Fitting an antibody to a patch of FtsZ

How does a binder cover greasy side chains when charged ones sit right beside them? This site, mostly β-strand, mixes aromatic and aliphatic residues with lysines, arginines and a glutamate, so an antibody has to match both shape and charge. The target is the cell division protein FtsZ from Enterobacterales, possibly just one domain of it.

Target sequence: MYGTALMPRHAVVPGTMIKHKGKYWRASANLEKGLYALTPSEVTRINSDTIEVMLNQRGLPLIN

Starting antibody Fv: VH: EVQLVESGGGLVQPGGSLRLSCAASGFTFSSYLMHWVRQAPGKGLEWVASIDIDGDYTSYADSVKGRFTISADTSKNTAYLQMNSLRAEDTAVYYCARGPDTSSDTWLGGQMDYWGQGTLVTVSS VL: DIQMTQSPSSLSASVGDRVTITCRASQSVLINNLAWYQQKPGKAPKLLIYSASTLQSGVPSRFSGSRSGTDFTLTISSLQPEDFATYYCQQLDYSFTWTFGQGTKVELK

In silico complex, binder last:
């Protein structure tokens, strides 16, 4: 586990692992009305200005 | 009572265009994912396109990208499929189907719980 | 891209038989957004199961769904005359695309 960082929503690319509402999600499409993200069971659309992204061991956004 | 009614199918020549309509009633149309799913004669189901109306997001199967456009008119509670550059392999019954309610913070994203009865599109010389 | 392979493609069975249909995903089971549908000739599909194992309202309890790894199973515990139909699985992937299996036809022996 290498922590998290806040970044602007518009900068989140598909595949980025994010933390949202106590869960971990995989980012998908990122559109003006929101960033879509999924767990194995759920879908959400996030319209916050900033997103808490998970970091890899190099301190960069974790992308899967 | 939830109802979906497709219309606009017919016979069209290759290279032609058609617009299908899906008139919805009995639910808050703008709050749901809506889908088009097709079935060629004697074949299985194939997803074509989806729209998250409230999120203004569309997704397409690779087989139709660049040729088909899904849209919605919330003032008429109607989803549309604009089909251009039609090919013989586009011959199918086209169903519209309702997906999950996307107005809540999270939703379950896999199911299509209500379907119309379909409209036949035939692409033939 | 995730591909869904159903097996068998068809089967013959008698009323009262236990019927099992399998749908296999080509990749990791990161998504439990799998649904099962029943379709009779000339009719629209009908949702039976969503989220891999949740029974849709109004669907008889003889239908059940389960998952083991990338294998998803639809079971009909005691086949009834109205259950002769074609069954499809369907999944949503992370790229926001929906994929149907190729179908399993259940016929009267």

The prefixes H: and L: mark the antibody's heavy and light chains, and residues without a prefix belong to the target. Numbering runs sequentially along each chain. Every structure and outcome here comes from a computer prediction, and none from a measurement. A script picks the edits, and each design is built on the running best and compared with it.

1. The first design changes D to N at position H:52 and W to F at position H:107. H:D52, in CDR-H2, forms a salt bridge with R45 and both touches and hydrogen-bonds to Y36. H:W107, in CDR-H3, lies against Y36 and V43 and pairs its backbone with that of V43. The design is predicted to bind worse, and the start remains the running best. The model cannot place the antibody reliably, so the new contacts are unknown. The lost charge, the smaller ring or both could be responsible.

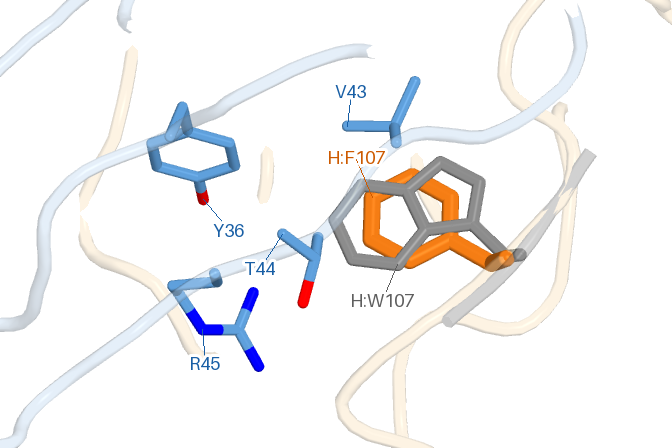
W to F at H:107 near Y36, V43 and R45, with the old side chain gray, the new one orange and target residues blue. In every panel, a dashed line is a polar contact in that particular model; some don't hold up in repeat predictions, and the text doesn't count them.

2. Two light-chain edits follow: N to Y at position L:32 and F to L at position L:96. L:N32 makes a backbone-to-backbone hydrogen bond with P40, while L:F96 rests on Y36 and V43. Computed binding goes up sharply, and this becomes the running best. L:Y32 keeps the bond and adds contact with P40. L:L96 touches Y36 and L38, and L:L92 now reaches L38 too. Better nonpolar coverage of P40 and L38 is a likely reason, though neither edit can take sole credit.

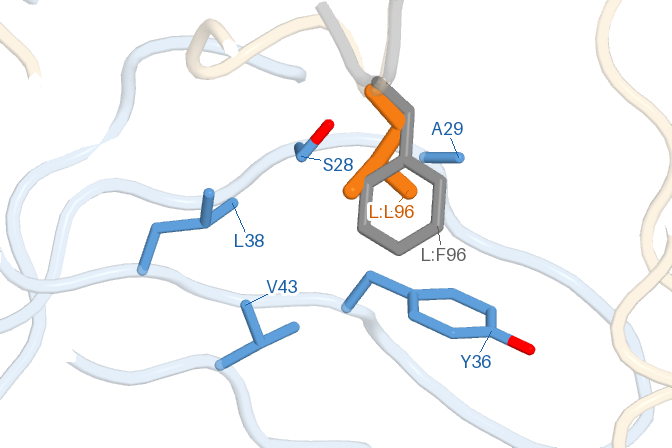
F to L at L:96, with Y36, L38 and V43.

3. This design swaps Y to L at position H:57 and Y to W at position L:94. H:Y57 covers A29, L31 and Y36, and L:Y94 leans on R26 while its backbone hydrogen-bonds to S28. The pair comes out ahead in the prediction, and both edits carry forward. H:L57 gives up A29, but L:W94 keeps the tyrosine's contacts and extends over L38, T39 and P40. L:L96 also gains S28. The broader ring plausibly helps, although the leucine may contribute as well.

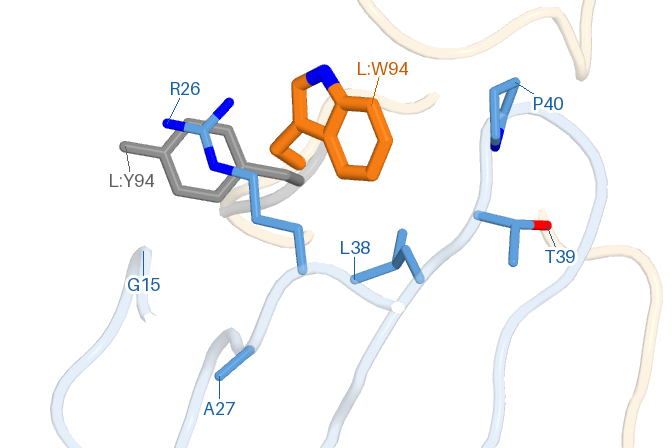
Y to W at L:94, with R26, L38, T39 and P40.

4. The edits are D to R at position H:105 and L to I at position L:92. H:D105 has a salt bridge with K21 and a backbone hydrogen bond to T44, and L:L92 sits against L38. Predicted affinity decreases steeply, so design 3 stays the running best. H:R105 gains a backbone bond with R45 but puts positive charge beside K21. L:I92 leaves L38 and only grazes V43, and H:T106 loses W25 and E42. Charge repulsion and poorer packing are both likely costs.

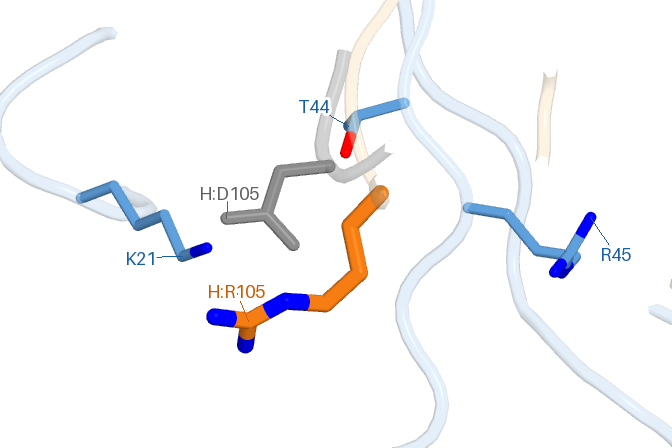
D to R at H:105, with K21, T44 and R45.

5. Next come L to F at position H:108 and N to D at position L:33. Both residues are near S41, which H:L108 only brushes and L:N33 contacts properly. The predicted effect is negative, and the edits are dropped. H:F108 now rests on S41, while L:D33 hardly reaches it. L:W94 trades L38 and T39 for P14 and S28, and H:T106 loses its hydrogen bond to E42. The new contacts apparently fail to make up for disturbing the old ones.

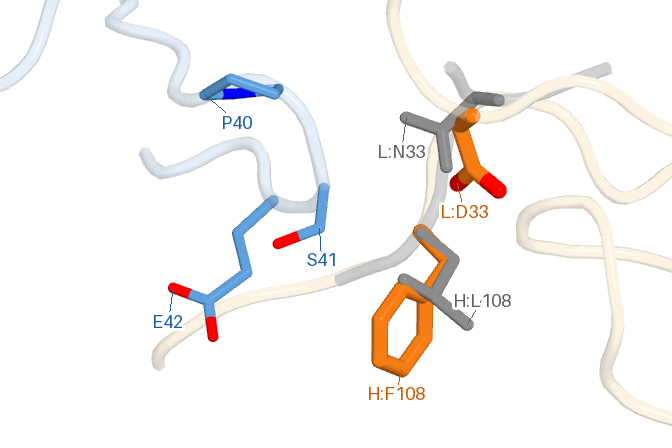
N to D at L:33 and L to F at H:108, with P40, S41 and E42.

6. A single edit changes G to L at position H:109, where the glycine makes only glancing contact with V43. This design comes out behind in the prediction and is set aside. The leucine touches L38, S41, E42 and V43, while the salt bridge between H:D54 and R45 disappears. The added contacts do not explain the drop. Perhaps CDR-H3 needs glycine's small size or backbone freedom here.

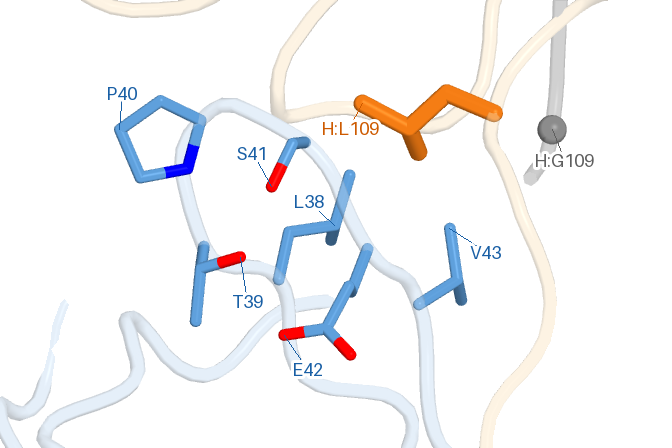
G to L at H:109, with L38, S41, E42 and V43.

7. Here the edit is N to W at position L:33, replacing the asparagine that lies against S41. Computed binding goes down a long way, and design 3 holds. The tryptophan also touches S41, but H:T106 loses W25 and E42, and L:W94 loses T39. Design 5 disrupts some of the same contacts, which suggests that asparagine's size and neutral amide together help keep the neighbouring loops seated.

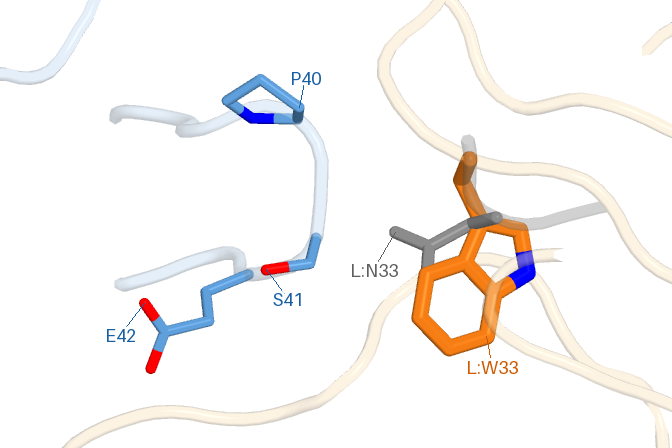
N to W at L:33, with P40, S41 and E42.

8. This design changes S to E at position L:95, a CDR-L3 residue that just skims S28. Predicted affinity is essentially unchanged, and the edit is not kept. The glutamate is equally peripheral, which probably explains why it is tolerated. The salt bridge from H:D54 to R45 is absent, with no evident net cost.

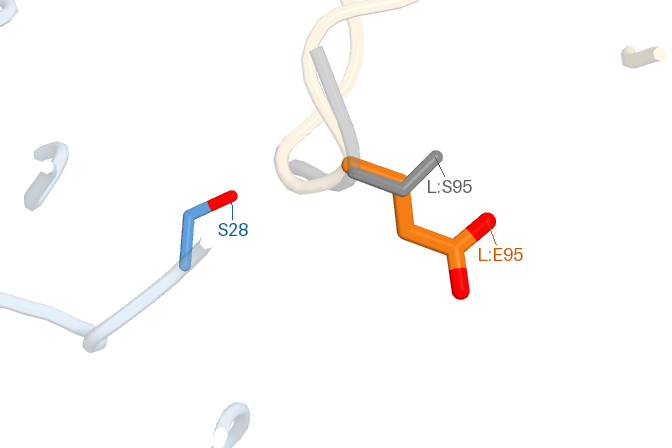
S to E at L:95, beside S28.

9. The edits are L to Y at position H:57 and W to F at position L:94. H:L57 touches L31 and Y36, while L:W94 spans R26, L38, T39 and P40 and bonds to S28 through its backbone. The result is predicted to bind worse and is discarded. The restored tyrosine regains A29, but L:F94 falls short of T39 and P40. The contact between L:L96 and S28 also goes, as does the H:D54 salt bridge. This fits a benefit from tryptophan's reach, though again the two positions change together.

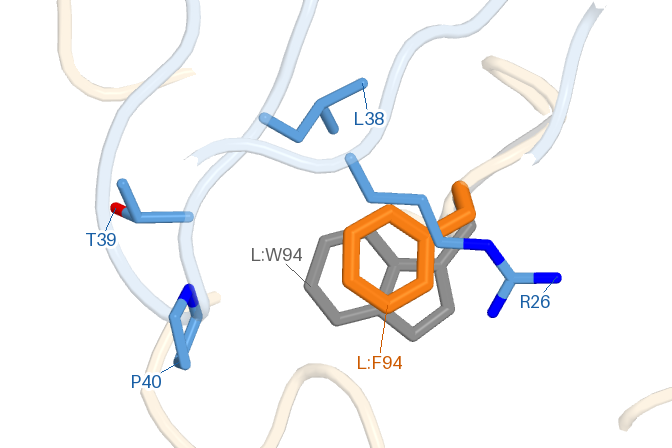
W to F at L:94, with R26, L38, T39 and P40.

10. In CDR-H2, the edit is G to R at position H:55. The glycine lies at the fringe of L31, K33, Y36 and R45. The predicted effect is strongly negative, leaving the running best unchanged. H:R55 presses against R45, bringing like charges together. New hydrogen bonds appear elsewhere, but H:D52 loses its packing against Y36, H:D54 its salt bridge and H:T106 its contact with W25. Crowding, repulsion or the loss of glycine's flexibility could each matter.

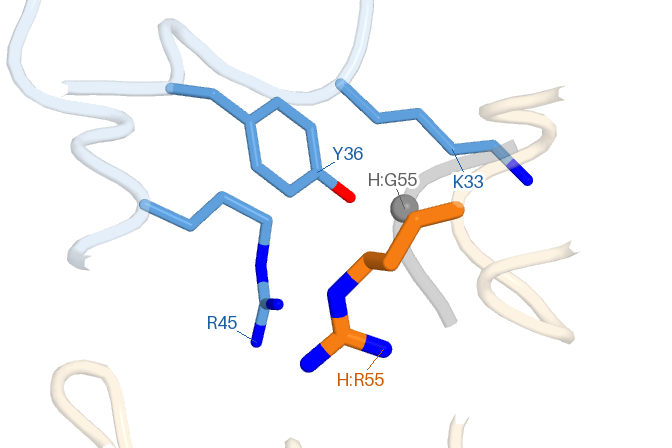
G to R at H:55, with K33, Y36 and R45.

11. This design changes L to V at position L:30, where the leucine faintly contacts R26 and P40. It comes out about level in the prediction, so the leucine stays. The valine only brushes P40, L:Y32 picks up S41, and the H:D54 salt bridge drops out again. Trimming a nonpolar side chain at the rim seems to make little difference.

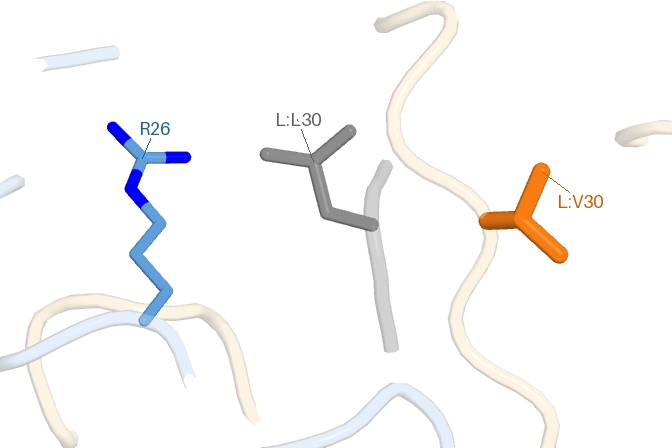
L to V at L:30, near R26.

12. Two acids enter the light chain: L to D at position L:30 and W to E at position L:94. L:L30 sits at the edge of R26 and P40, and L:W94 covers R26, L38, T39 and P40. Predicted affinity decreases greatly, and neither edit is kept. L:D30 finds no lasting partner. L:E94 retains R26 and the backbone bond to S28 but forms no salt bridge, and L:Y32 loses its backbone bond with P40. Nonpolar coverage appears to be given up with no charge pair in return.

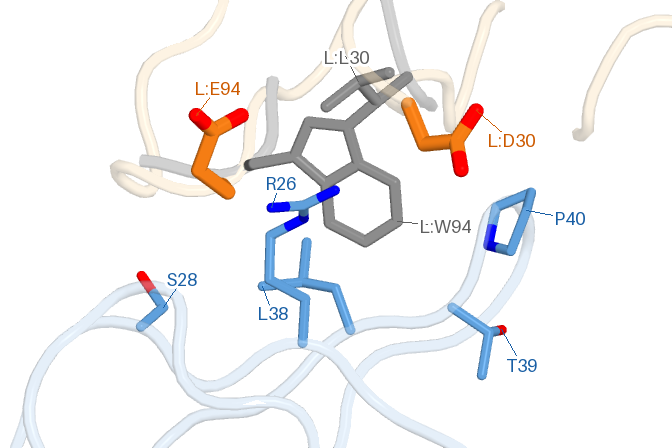
W to E at L:94 and L to D at L:30, with R26, L38, T39 and P40.

13. The edits are D to F at position H:52 and L to I at position L:96. H:D52 links Y36 and R45, and L:L96 nestles against S28, Y36 and L38. The design falls far behind in the prediction and is dropped. L:I96 keeps the leucine's partners, whereas H:F52 touches Y36 without the hydrogen bond or the R45 salt bridge. H:W107 also loses Y36, and H:D56 its salt bridge with K33. Removing the aspartate is the likelier cause, in line with design 1, but neither design isolates it.

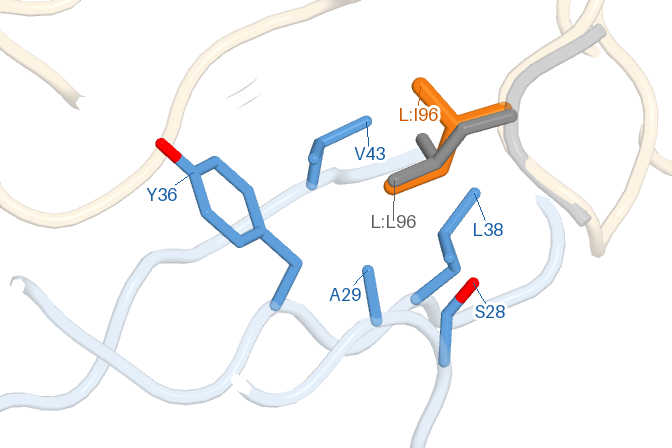
L to I at L:96, with S28, Y36 and L38.

14. In CDR-H3, the edit is T to L at position H:102, a threonine in slight contact with R45. Computed binding goes down heavily, so design 3 remains the running best. The leucine settles against V43. H:D56 gains backbone partners at E32 and K33, but both it and H:D54 lose their salt bridges, and H:D105 loses its bond to T44. The larger, greasier side chain seems to unsettle the surrounding polar network.

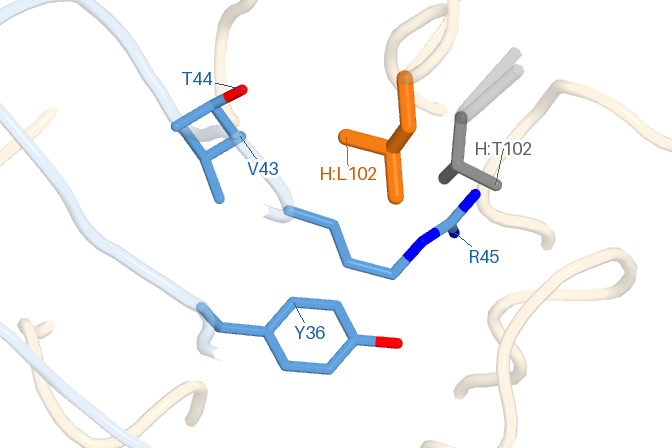
T to L at H:102, with V43, T44 and R45.

15. This design changes G to E at position H:55, the glycine bordering L31, K33, Y36 and R45. It is predicted to bind much worse and is discarded. The glutamate lies against R45 without forming a salt bridge. H:D52 again loses its packing against Y36, while H:T106 loses E42 and L:W94 loses P40. Since both charges fare badly at this position, a need for glycine's size or backbone shape is a better explanation than charge alone.

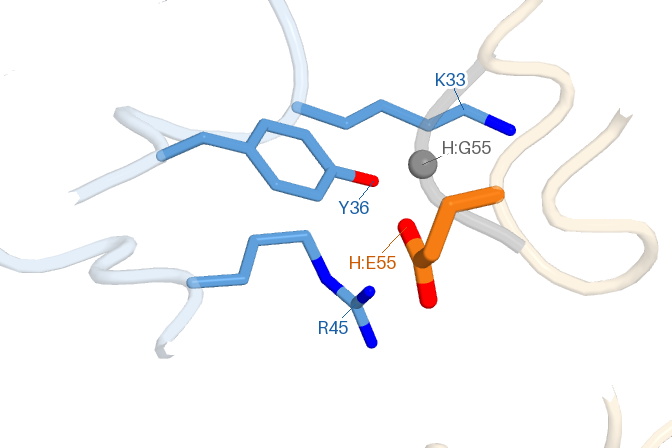
G to E at H:55, with K33, Y36 and R45.

16. The edit is D to L at position H:54, replacing an aspartate that forms a salt bridge with R45. Predicted affinity increases, and this becomes the running best. The leucine only skims K33 and R45, but the backbone of H:T102 now hydrogen-bonds to R45. The old bridge also vanishes at little net cost in designs 8 and 11. With H:D52 already pairing with R45, another acid may be unnecessary, and removing it may let the arginine settle differently.

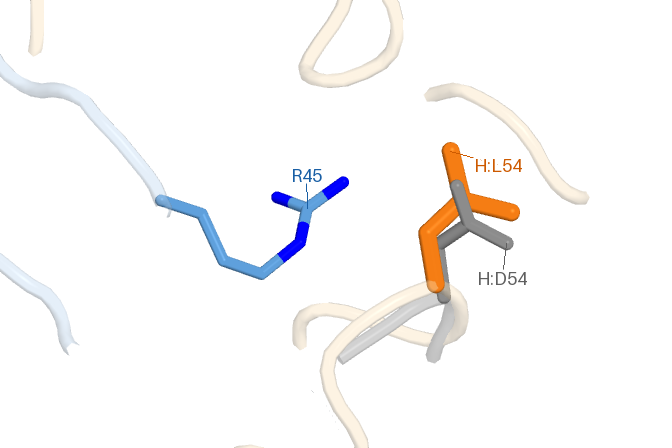
D to L at H:54, beside R45.

17. The edits are D to Y at position H:56 and G to F at position H:109. H:D56 lies against K33 and forms a salt bridge with it, and H:G109 is just within reach of V43. The predicted effect is large and negative, so design 16 stands. H:Y56 touches K33 but cannot pair with its charge. H:F109 spreads over L38 and P40 through V43, while H:T106 loses its bond to E42. The missing bridge may hurt, and design 6 suggests that replacing this glycine does too.

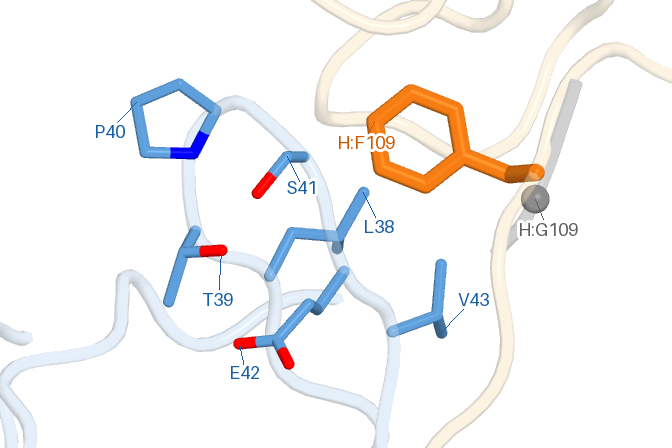
G to F at H:109, with L38, P40, S41, E42 and V43.

18. This design changes L to R at position H:57 and T to G at position H:106. H:L57 rests on L31 and Y36, and H:T106 touches W25 and hydrogen-bonds to E42. Computed binding goes down sharply, and both edits are dropped. H:R57 reaches A29, L31 and Y36, while H:G106 keeps only faint contacts. H:D56 loses its K33 salt bridge, and L:L92 loses L38. Placing a charge on a nonpolar patch and stripping away the threonine side chain could both be costly.

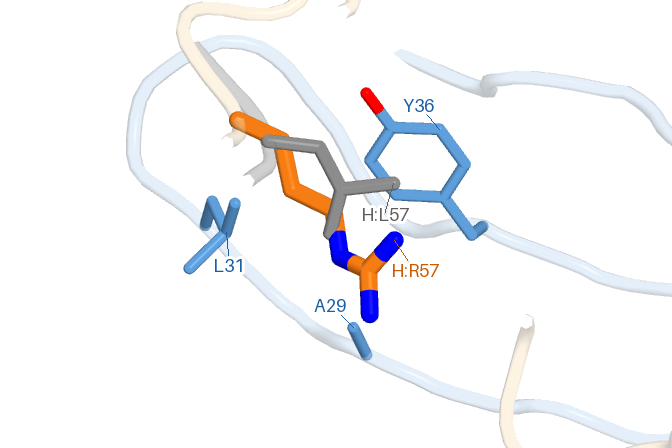
L to R at H:57, with A29, L31 and Y36.

The overall best is design 16, which has a confidently modelled interface and is predicted to bind far better than the start. It carries L at H:54, L at H:57, Y at L:32, W at L:94 and L at L:96.

Final antibody Fv: VH: EVQLVESGGGLVQPGGSLRLSCAASGFTFSSYLMHWVRQAPGKGLEWVASIDILGDLTSYADSVKGRFTISADTSKNTAYLQMNSLRAEDTAVYYCARGPDTSSDTWLGGQMDYWGQGTLVTVSS VL: DIQMTQSPSSLSASVGDRVTITCRASQSVLIYNLAWYQQKPGKAPKLLIYSASTLQSGVPSRFSGSRSGTDFTLTISSLQPEDFATYYCQQLDWSLTWTFGQGTKVELK

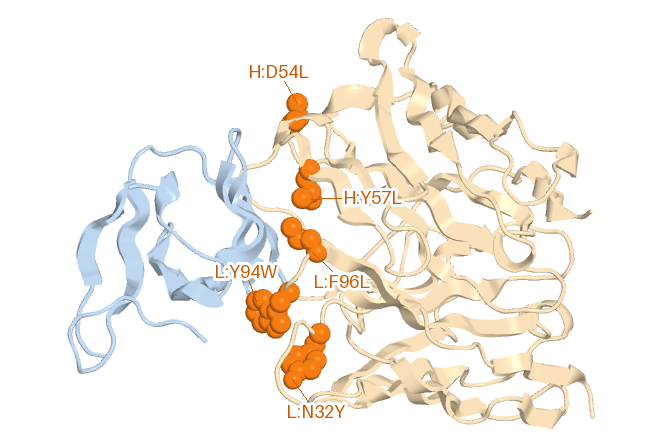
The final complex, with the target pale blue, the binder pale orange and the side chains that differ from the start shown as orange spheres.

So what does this target want? The predictions favor nonpolar coverage of L31, Y36, L38, P40 and V43, supplied by aromatics at H:107, L:32 and L:94 and leucines at H:57, L:92 and L:96. Around that core, they favor aspartates at H:52, H:56 and H:105, facing R45, K33 and K21. Modest, neutral polar residues suit H:102, H:106 and L:33, and backbone hydrogen bonds to S28, P40, V43, T44 and R45 complete the fit. Many of these preferences rest on paired edits, so individual contributions remain uncertain.

The predictions argue against replacing the glycines at H:55 and H:109 with large residues, adding bulk at H:102 or L:33, and placing positive charge beside K21 or R45. The rim positions L:30 and L:95 tolerate the valine and glutamate tried there. An added contact or salt bridge is no guarantee of better predicted binding: at H:54, a leucine that hardly meets the target is favored over an aspartate that pairs with it.